Engineer: What is the target?

Analyst: UPF0235 protein ENM57_03375 from a Desulfurococcaceae archaeon, or possibly one domain of it. The binder is a 78-residue minibinder. The structures and binding outcomes are all computed, and no experiment supports them.

Engineer: The target sequence is: MTLWVCAVSDDLRNKIMSIIMRNASESGEGVVVTIRVEEDGEEGLFVESDELVYRTPATIGSGRENAALVSFLARTLRIPSSRIDVVYGARERVKRIMISGIDLEELVLKLLRVIRLI

The starting binder is: SPFLEQFSPEQRAYLREQLSIVFNYLEMRGNSPEDVSLERFERMLRATGGLEGMSDEDLRRFWEGFRNDPAFREWIRQ

Computed backbone of the complex, before any changes:
Amino acid sequence: MTLWVCAVSDDLRNKIMSIIMRNASESGEGVVVTIRVEEDGEEGLFVESDELVYRTPATIGSGRENAALVSFLARTLRIPSSRIDVVYGARERVKRIMISGIDLEELVLKLLRVIRLI
Amino acid sequence: SPFLEQFSPEQRAYLREQLSIVFNYLEMRGNSPEDVSLERFERMLRATGGLEGMSDEDLRRFWEGFRNDPAFREWIRQ
Repeated sequence: MTLWVCAVSDDLRNKIMSIIMRNASESGEGVVVTIRVEEDGEEGLFVESDELVYRTPATIGSGRENAALVSFLARTLRIPSSRIDVVYGARERVKRIMISGIDLEELVLKLLRVIRLI
Repeated sequence: SPFLEQFSPEQRAYLREQLSIVFNYLEMRGNSPEDVSLERFERMLRATGGLEGMSDEDLRRFWEGFRNDPAFREWIRQ
């Protein structure tokens, strides 16, 4: 069963907003967000242990997990993929993603529609 | 409220939820709703998805209530 953050209590949603803000920072003309990538489970963006976790169908380390993450974010946030770049950790599980042309406020609010709890 | 009566119960519940998200975000940032411009309010509500089907007049009415009306805020926080 899919549980979307937008359908939960205010207290839990506020906690998730807080976690997003701790994993994102404004930089230049956009926001850098830290996301840990894992292989198992249904594709999606989740909150686990104060981290943002993207679960990917791709094999980690192949480079295809980066393309999958960028494509997922572009699709779910409705932001052109040309504005989304893996700027750190391309060969690591913990990655930093630059999303250009957006501020922290807008990203946090958009991510609340994307993040799943299960 | 006569303004809210024009919306279906389903629309009101959805709009209330999106407005609650905006309000909670501002609270977490220490921002006062009284200081939020119409432009910023529109951008935030659009980010939550709350603008679908909303006229410019309705947007302004929601913004005015959001900023200045304790009864409207009570409705948001129910």

Where is the site?

Analyst: It is mostly helical and combines two stretches of the target, roughly V5 to M21 and L104 to R113. Hydrophobic residues such as M17, M21 and L109 lie among charged ones such as D10, R13 and E105. The binder meets them with its second and third helices. Each round is compared with the template, meaning the best design so far.

Engineer: Is any binding penalty predicted from E to A at binder position 17?

Analyst: None; it's a predicted bonus, and this becomes the template. On helix 2, E17 forms a salt bridge with target R13, whereas A17 packs against target C6. Binder S20 gains a hydrogen bond to R13, and binder I21 reaches target L112. The small side chain may let the helix settle closer, outweighing both the lost bridge and a new, potentially repulsive approach of binder R16 to R13.

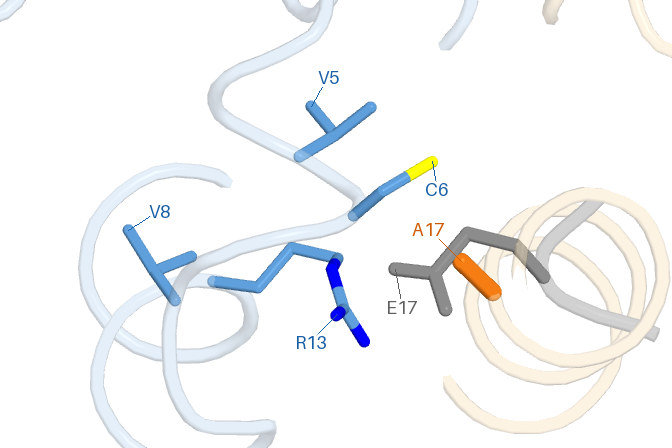
E to A at position 17 near target V5, C6, V8 and R13, with the old side chain gray, the new one orange and target residues blue. Throughout, dashed lines are the polar contacts of just the one model drawn; the text counts only contacts that most of the models share.

Engineer: Summarise the expected consequence of E to K at position 52 with R to K at position 77.

Analyst: Essentially unaltered binding in the prediction, so the template stays. Binder E52, in a loop, only grazes target M1, and R77, on helix 5, only grazes target D10. Neither lysine makes a lasting contact, so there seems little to gain or lose here.

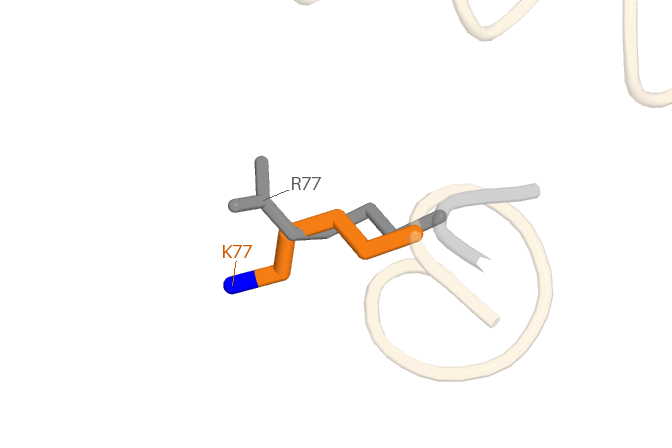
R to K at position 77, with no target residue near enough to draw.

Engineer: Would Y to D at position 14, with R to V at position 40, strengthen the modelled grip?

Analyst: No, it weakens the modelled grip greatly, and both are discarded. Binder Y14 packs against target C6, while aspartate only brushes T2 and C6. On helix 3, R40 lies against target E105 and forms a salt bridge with it; short, uncharged valine hardly reaches it. Binder R43 gains a bridge to target D103, but S20 loses its bond to target R13 and Y25 slips off target L109. Either replacement could be responsible.

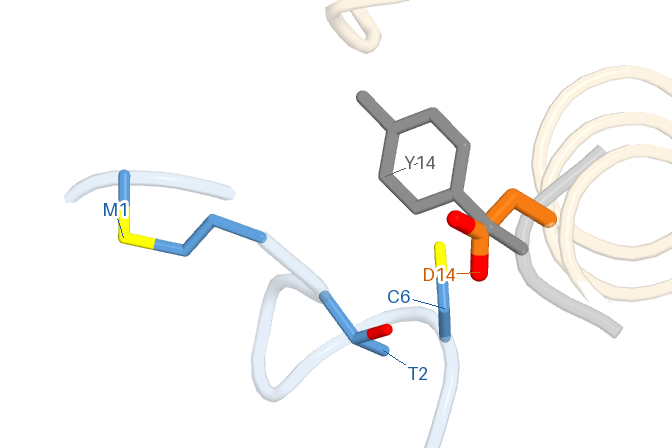
Y to D at position 14, beside target M1, T2 and C6.

Engineer: Is predicted binding gained or reduced with S to Q at position 20 plus Y to F at position 25?

Analyst: Sharply reduced in the prediction, so neither is kept. Binder S20 hydrogen-bonds to target R13, but the longer glutamine finds no stable partner. F25 keeps the tyrosine's packing against target M17, M21, E105, V108 and L109. Binder R16 loses its salt bridge to target D10, and I21 leaves target L112, while helix 3 picks up polar contacts. The binder may be shifting, though this pair alone cannot show why.

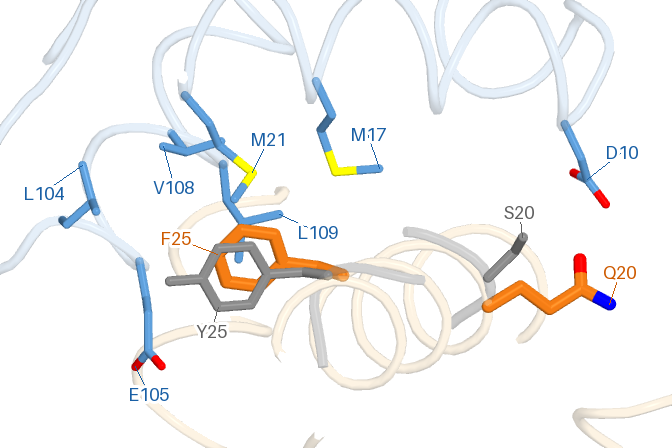
Y to F at position 25 and S to Q at position 20, with target D10, M17, M21, E105, V108 and L109.

Engineer: What's the predicted verdict on Y to N at position 25?

Analyst: Very unfavorable: much weaker predicted binding, and the template stands. The ring of binder Y25 spans both stretches of the site, from target M17 and M21 to V108 and L109. With asparagine, the binder cannot be placed reliably at all. A small polar side chain presumably leaves that hydrophobic patch unfilled.

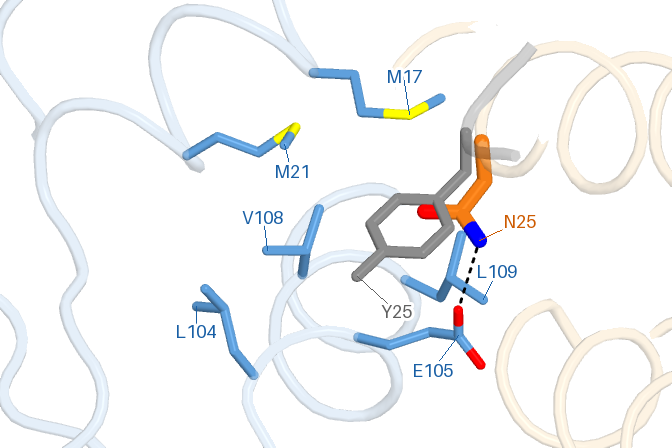
Y to N at position 25, among target M17, M21, E105, V108 and L109.

Engineer: Choose one label for Y to F at position 25 alone: beneficial, detrimental or neutral.

Analyst: Detrimental to predicted binding, so tyrosine stays. Phenylalanine touches the same target residues, although binder S20 loses its bond to target R13. The only chemical difference is the hydroxyl, which therefore seems to matter. The loss is milder than in round four, suggesting that glutamine at position 20 adds a cost there.

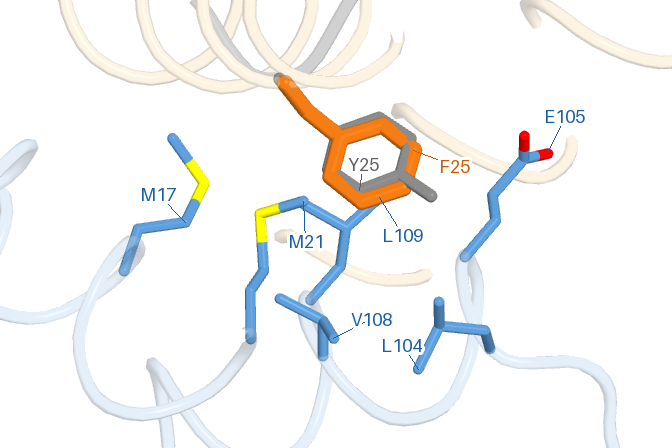
Y to F at position 25, facing target M17, M21, E105, V108 and L109.

Engineer: Any expected penalty from Y to S at position 14 together with T to L at position 48?

Analyst: None; predicted binding improves, and both enter the template. Binder S14 only skims target M1 and C6, giving up the tyrosine's packing on C6. L48, on helix 3, rests against target L109 as threonine does, but offers a larger hydrophobic surface. That might offset binder Y25 leaving L109 and S20 losing its bond to target R13, though neither replacement can be credited separately.

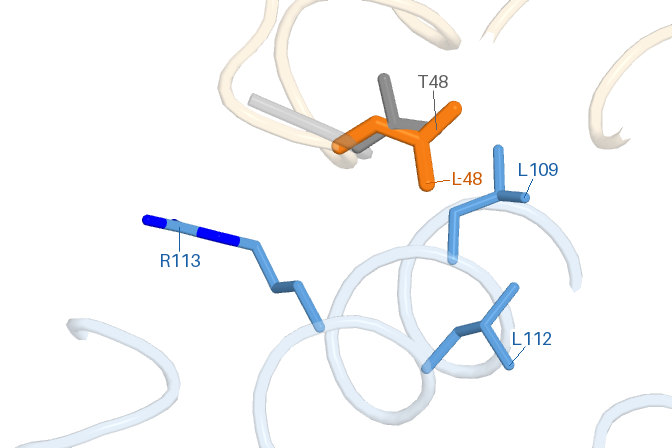
T to L at position 48, near target L109, L112 and R113.

Engineer: Sum up the predicted effect of A to H at position 47.

Analyst: Enhanced binding is predicted, and H47 joins the template. Binder A47 contacts target L109, while histidine covers both L109 and E106. Its polar ring plausibly suits this border between a hydrophobic and an acidic side chain. The gain comes despite binder I21 losing touch with target L112.

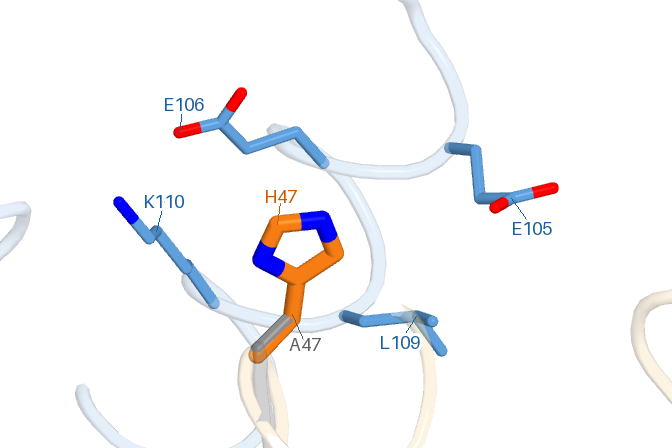
A to H at position 47, beside target E105, E106, L109 and K110.

Engineer: Would M to F at position 44 tighten the predicted hold?

Analyst: No, it loosens the predicted hold considerably, so methionine remains. Both side chains pack from helix 3 against target E105 and L109. The variant even adds a salt bridge from binder R43 to E105 and a backbone hydrogen bond between binder H47 and target R113. The contacts don't explain the loss; perhaps a rigid ring fits less well than flexible methionine.

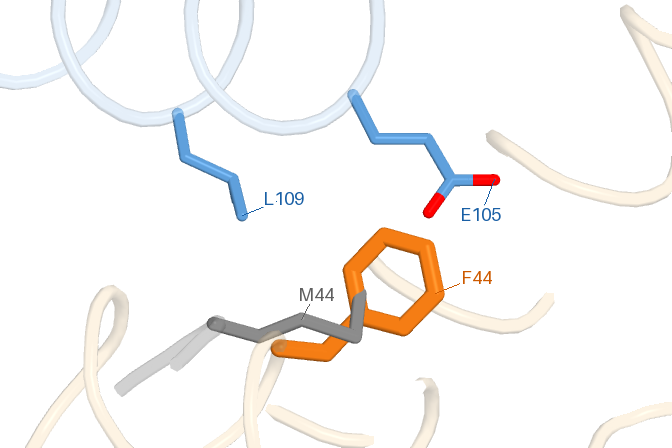
M to F at position 44, against target E105 and L109.

Engineer: Is modelled binding gained or reduced with S to A at position 20?

Analyst: Neither; modelled binding is about unchanged, and the template keeps serine. By now binder S20 only brushes target D10 and R13, and alanine does the same. Binder I21 adds a contact with target M17, to no evident effect. The serine hydroxyl appears dispensable in this template.

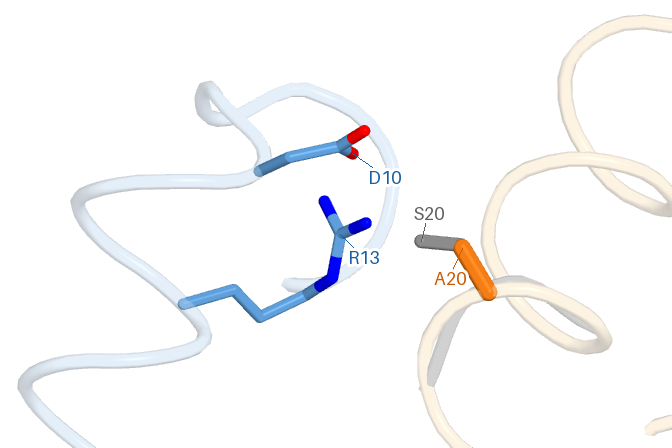
S to A at position 20, near target D10 and R13.

Engineer: What's the computed verdict on Y to H at position 25 with M to L at position 44?

Analyst: Strongly unfavorable: far weaker computed binding, and both are dropped. In this template, binder Y25 packs against target M17, M21, E105 and V108 and hydrogen-bonds to the E105 backbone, a possible reason for its edge over phenylalanine. Binder M44 covers E105 and L109. The variant has no dependable bound arrangement, so its contacts are unknown. Histidine is smaller and more polar than tyrosine, and leucine is branched where methionine is not; either could spoil the fit.

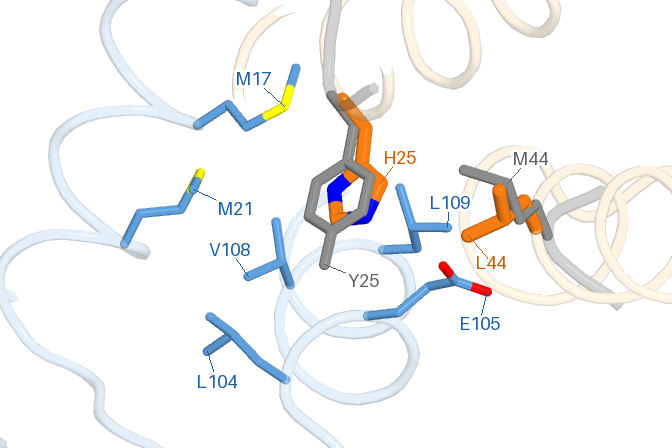
Y to H at position 25 and M to L at position 44, overlaid on the earlier design's pose, with target M17, M21, E105, V108 and L109.

Engineer: Beneficial, detrimental or neutral: which describes M to R at position 28?

Analyst: Neutral for predicted binding, so the template is unchanged. On helix 2, binder M28 lies against target N14, M17 and M21. Arginine keeps the M17 and M21 contacts, adds S18 and hydrogen-bonds to the N14 backbone. Its long hydrocarbon stem probably stands in for methionine while its tip finds a polar partner.

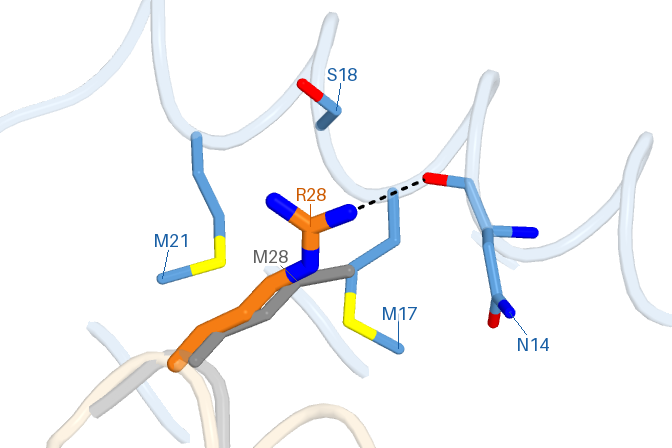
M to R at position 28, with target N14, M17, S18 and M21.

Engineer: Do R to A at position 16 and L to N at position 48 carry a predicted penalty?

Analyst: Yes, a heavy predicted penalty, and neither is retained. Binder R16, on helix 2, forms a salt bridge with target D10, while alanine has no lasting contact. Binder N48 makes a backbone hydrogen bond with target R113 but gives up leucine's packing on target L109. Binder Y25 also trades target M21 for L109. The lost charge pair and the lost hydrophobic cover are both plausible causes.

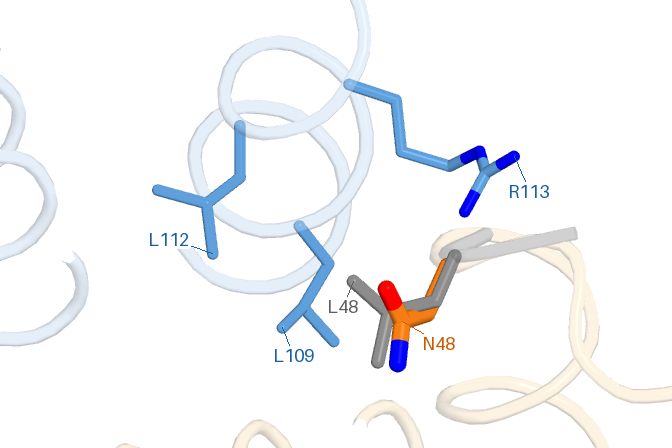
L to N at position 48, beside target L109, L112 and R113.

Engineer: Summarise the modelled result of A to E at position 17 with H to A at position 47.

Analyst: Reduced binding in the model, so A17 and H47 stay. Binder E17 regains its bridge to target R13 in place of packing on C6, and A47 touches target E106 but not L109. Binder R16 loses its bridge to target D10, and Y25 loses its bond to the target E105 backbone. The result fits the earlier gains from the opposite replacements, without showing which reversal costs more.

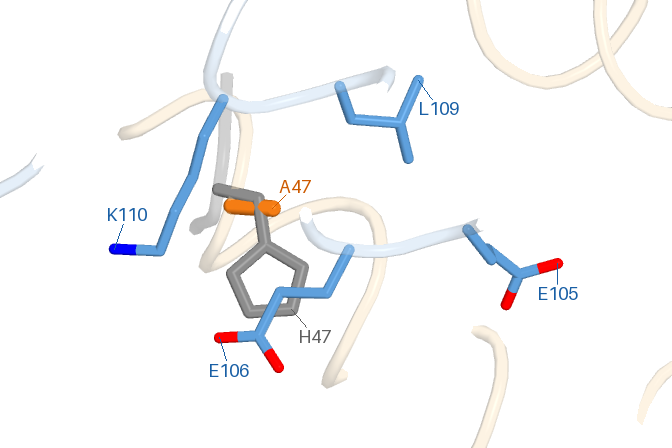
H to A at position 47, near target E105, E106, L109 and K110.

Engineer: Would R to F at position 16 strengthen the expected grip?

Analyst: No, the expected grip is much weaker, and arginine stays. Phenylalanine removes the like-charge approach to target R13, but also the salt bridge to target D10, and makes no stable contact itself. Binder S20 picks up a hydrogen bond to D10, while L48 comes off target L109. This lone replacement suggests that the bridge is worth more than any repulsion from R13.

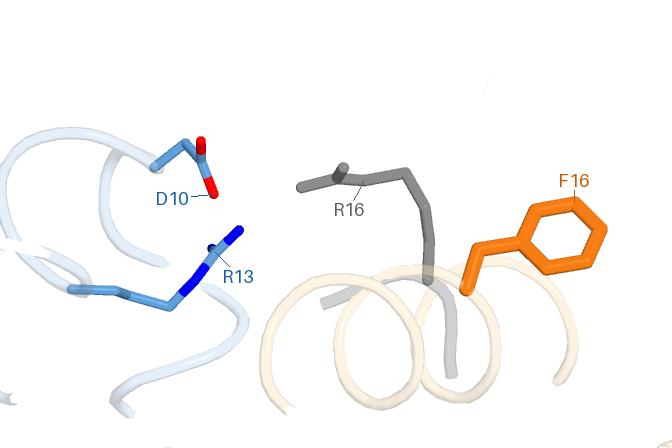
R to F at position 16, with target D10 and R13.

Engineer: Is predicted binding gained or reduced with Q to R at position 11 and G to A at position 50?

Analyst: Gained, in the prediction, and both pass into the template. Position 11 is on helix 2 and position 50 is in a loop, and neither makes steady contact with the target before or after. Binder I21 does regain target L112. Direct contacts at the replaced positions don't explain the gain; alanine might stiffen the loop, or arginine might alter the electrostatics.

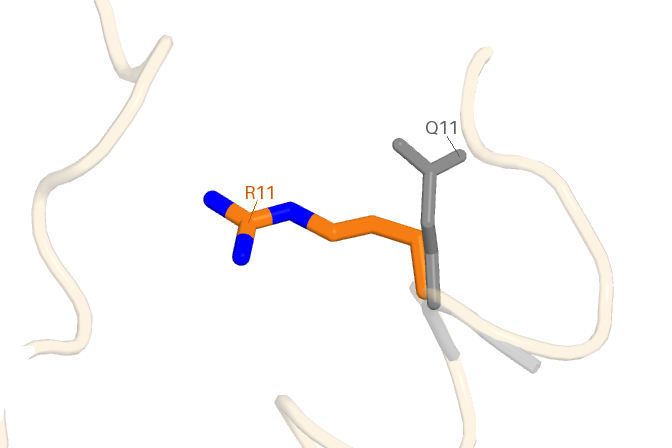
Q to R at position 11, where no target residue is close enough to show.

Engineer: Which design is best overall?

Analyst: That last template, with far better predicted binding than the start and a confidently modelled interface. It carries R11, S14, A17, H47, L48 and A50.

Its sequence is: SPFLEQFSPERRASLRAQLSIVFNYLEMRGNSPEDVSLERFERMLRHLGALEGMSDEDLRRFWEGFRNDPAFREWIRQ

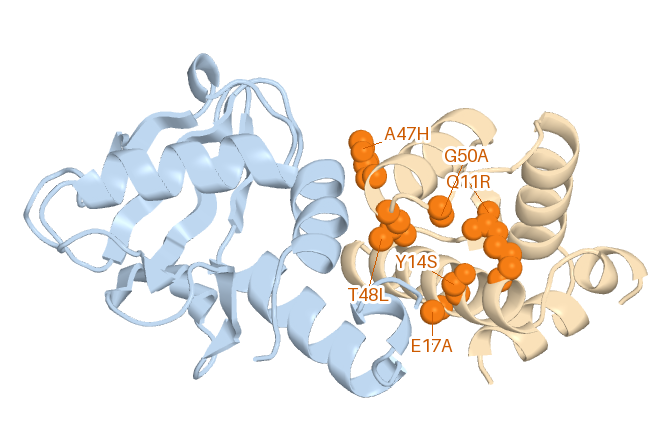
The final complex, with the target pale blue, the binder pale orange and side chains that differ from the start as orange spheres.

Engineer: What does this target want from a binder?

Analyst: The predictions favor tyrosine at binder position 25, with its ring on target M17, M21 and V108 and its hydroxyl available to the E105 backbone. Along the same helix, they favor arginine at 16 to pair with target D10 and a small alanine at 17 against target C6. Binder I21 adds hydrophobic packing, though it is never varied.

On helix 3, they favor covering target L109 with flexible methionine at 44, histidine at 47 and probably leucine at 48. Binder R40 pairs with target E105, but its value, like that of L48, is only tested alongside other replacements. Position 20 accepts serine or alanine, and position 28 accepts methionine or arginine.

The predictions argue against removing the ring or hydroxyl at 25, putting phenylalanine at 16 or 44, restoring glutamate at 17, and probably glutamine at 20. They also caution against judging by contacts alone, since a variant can add a salt bridge and still be predicted to bind less well.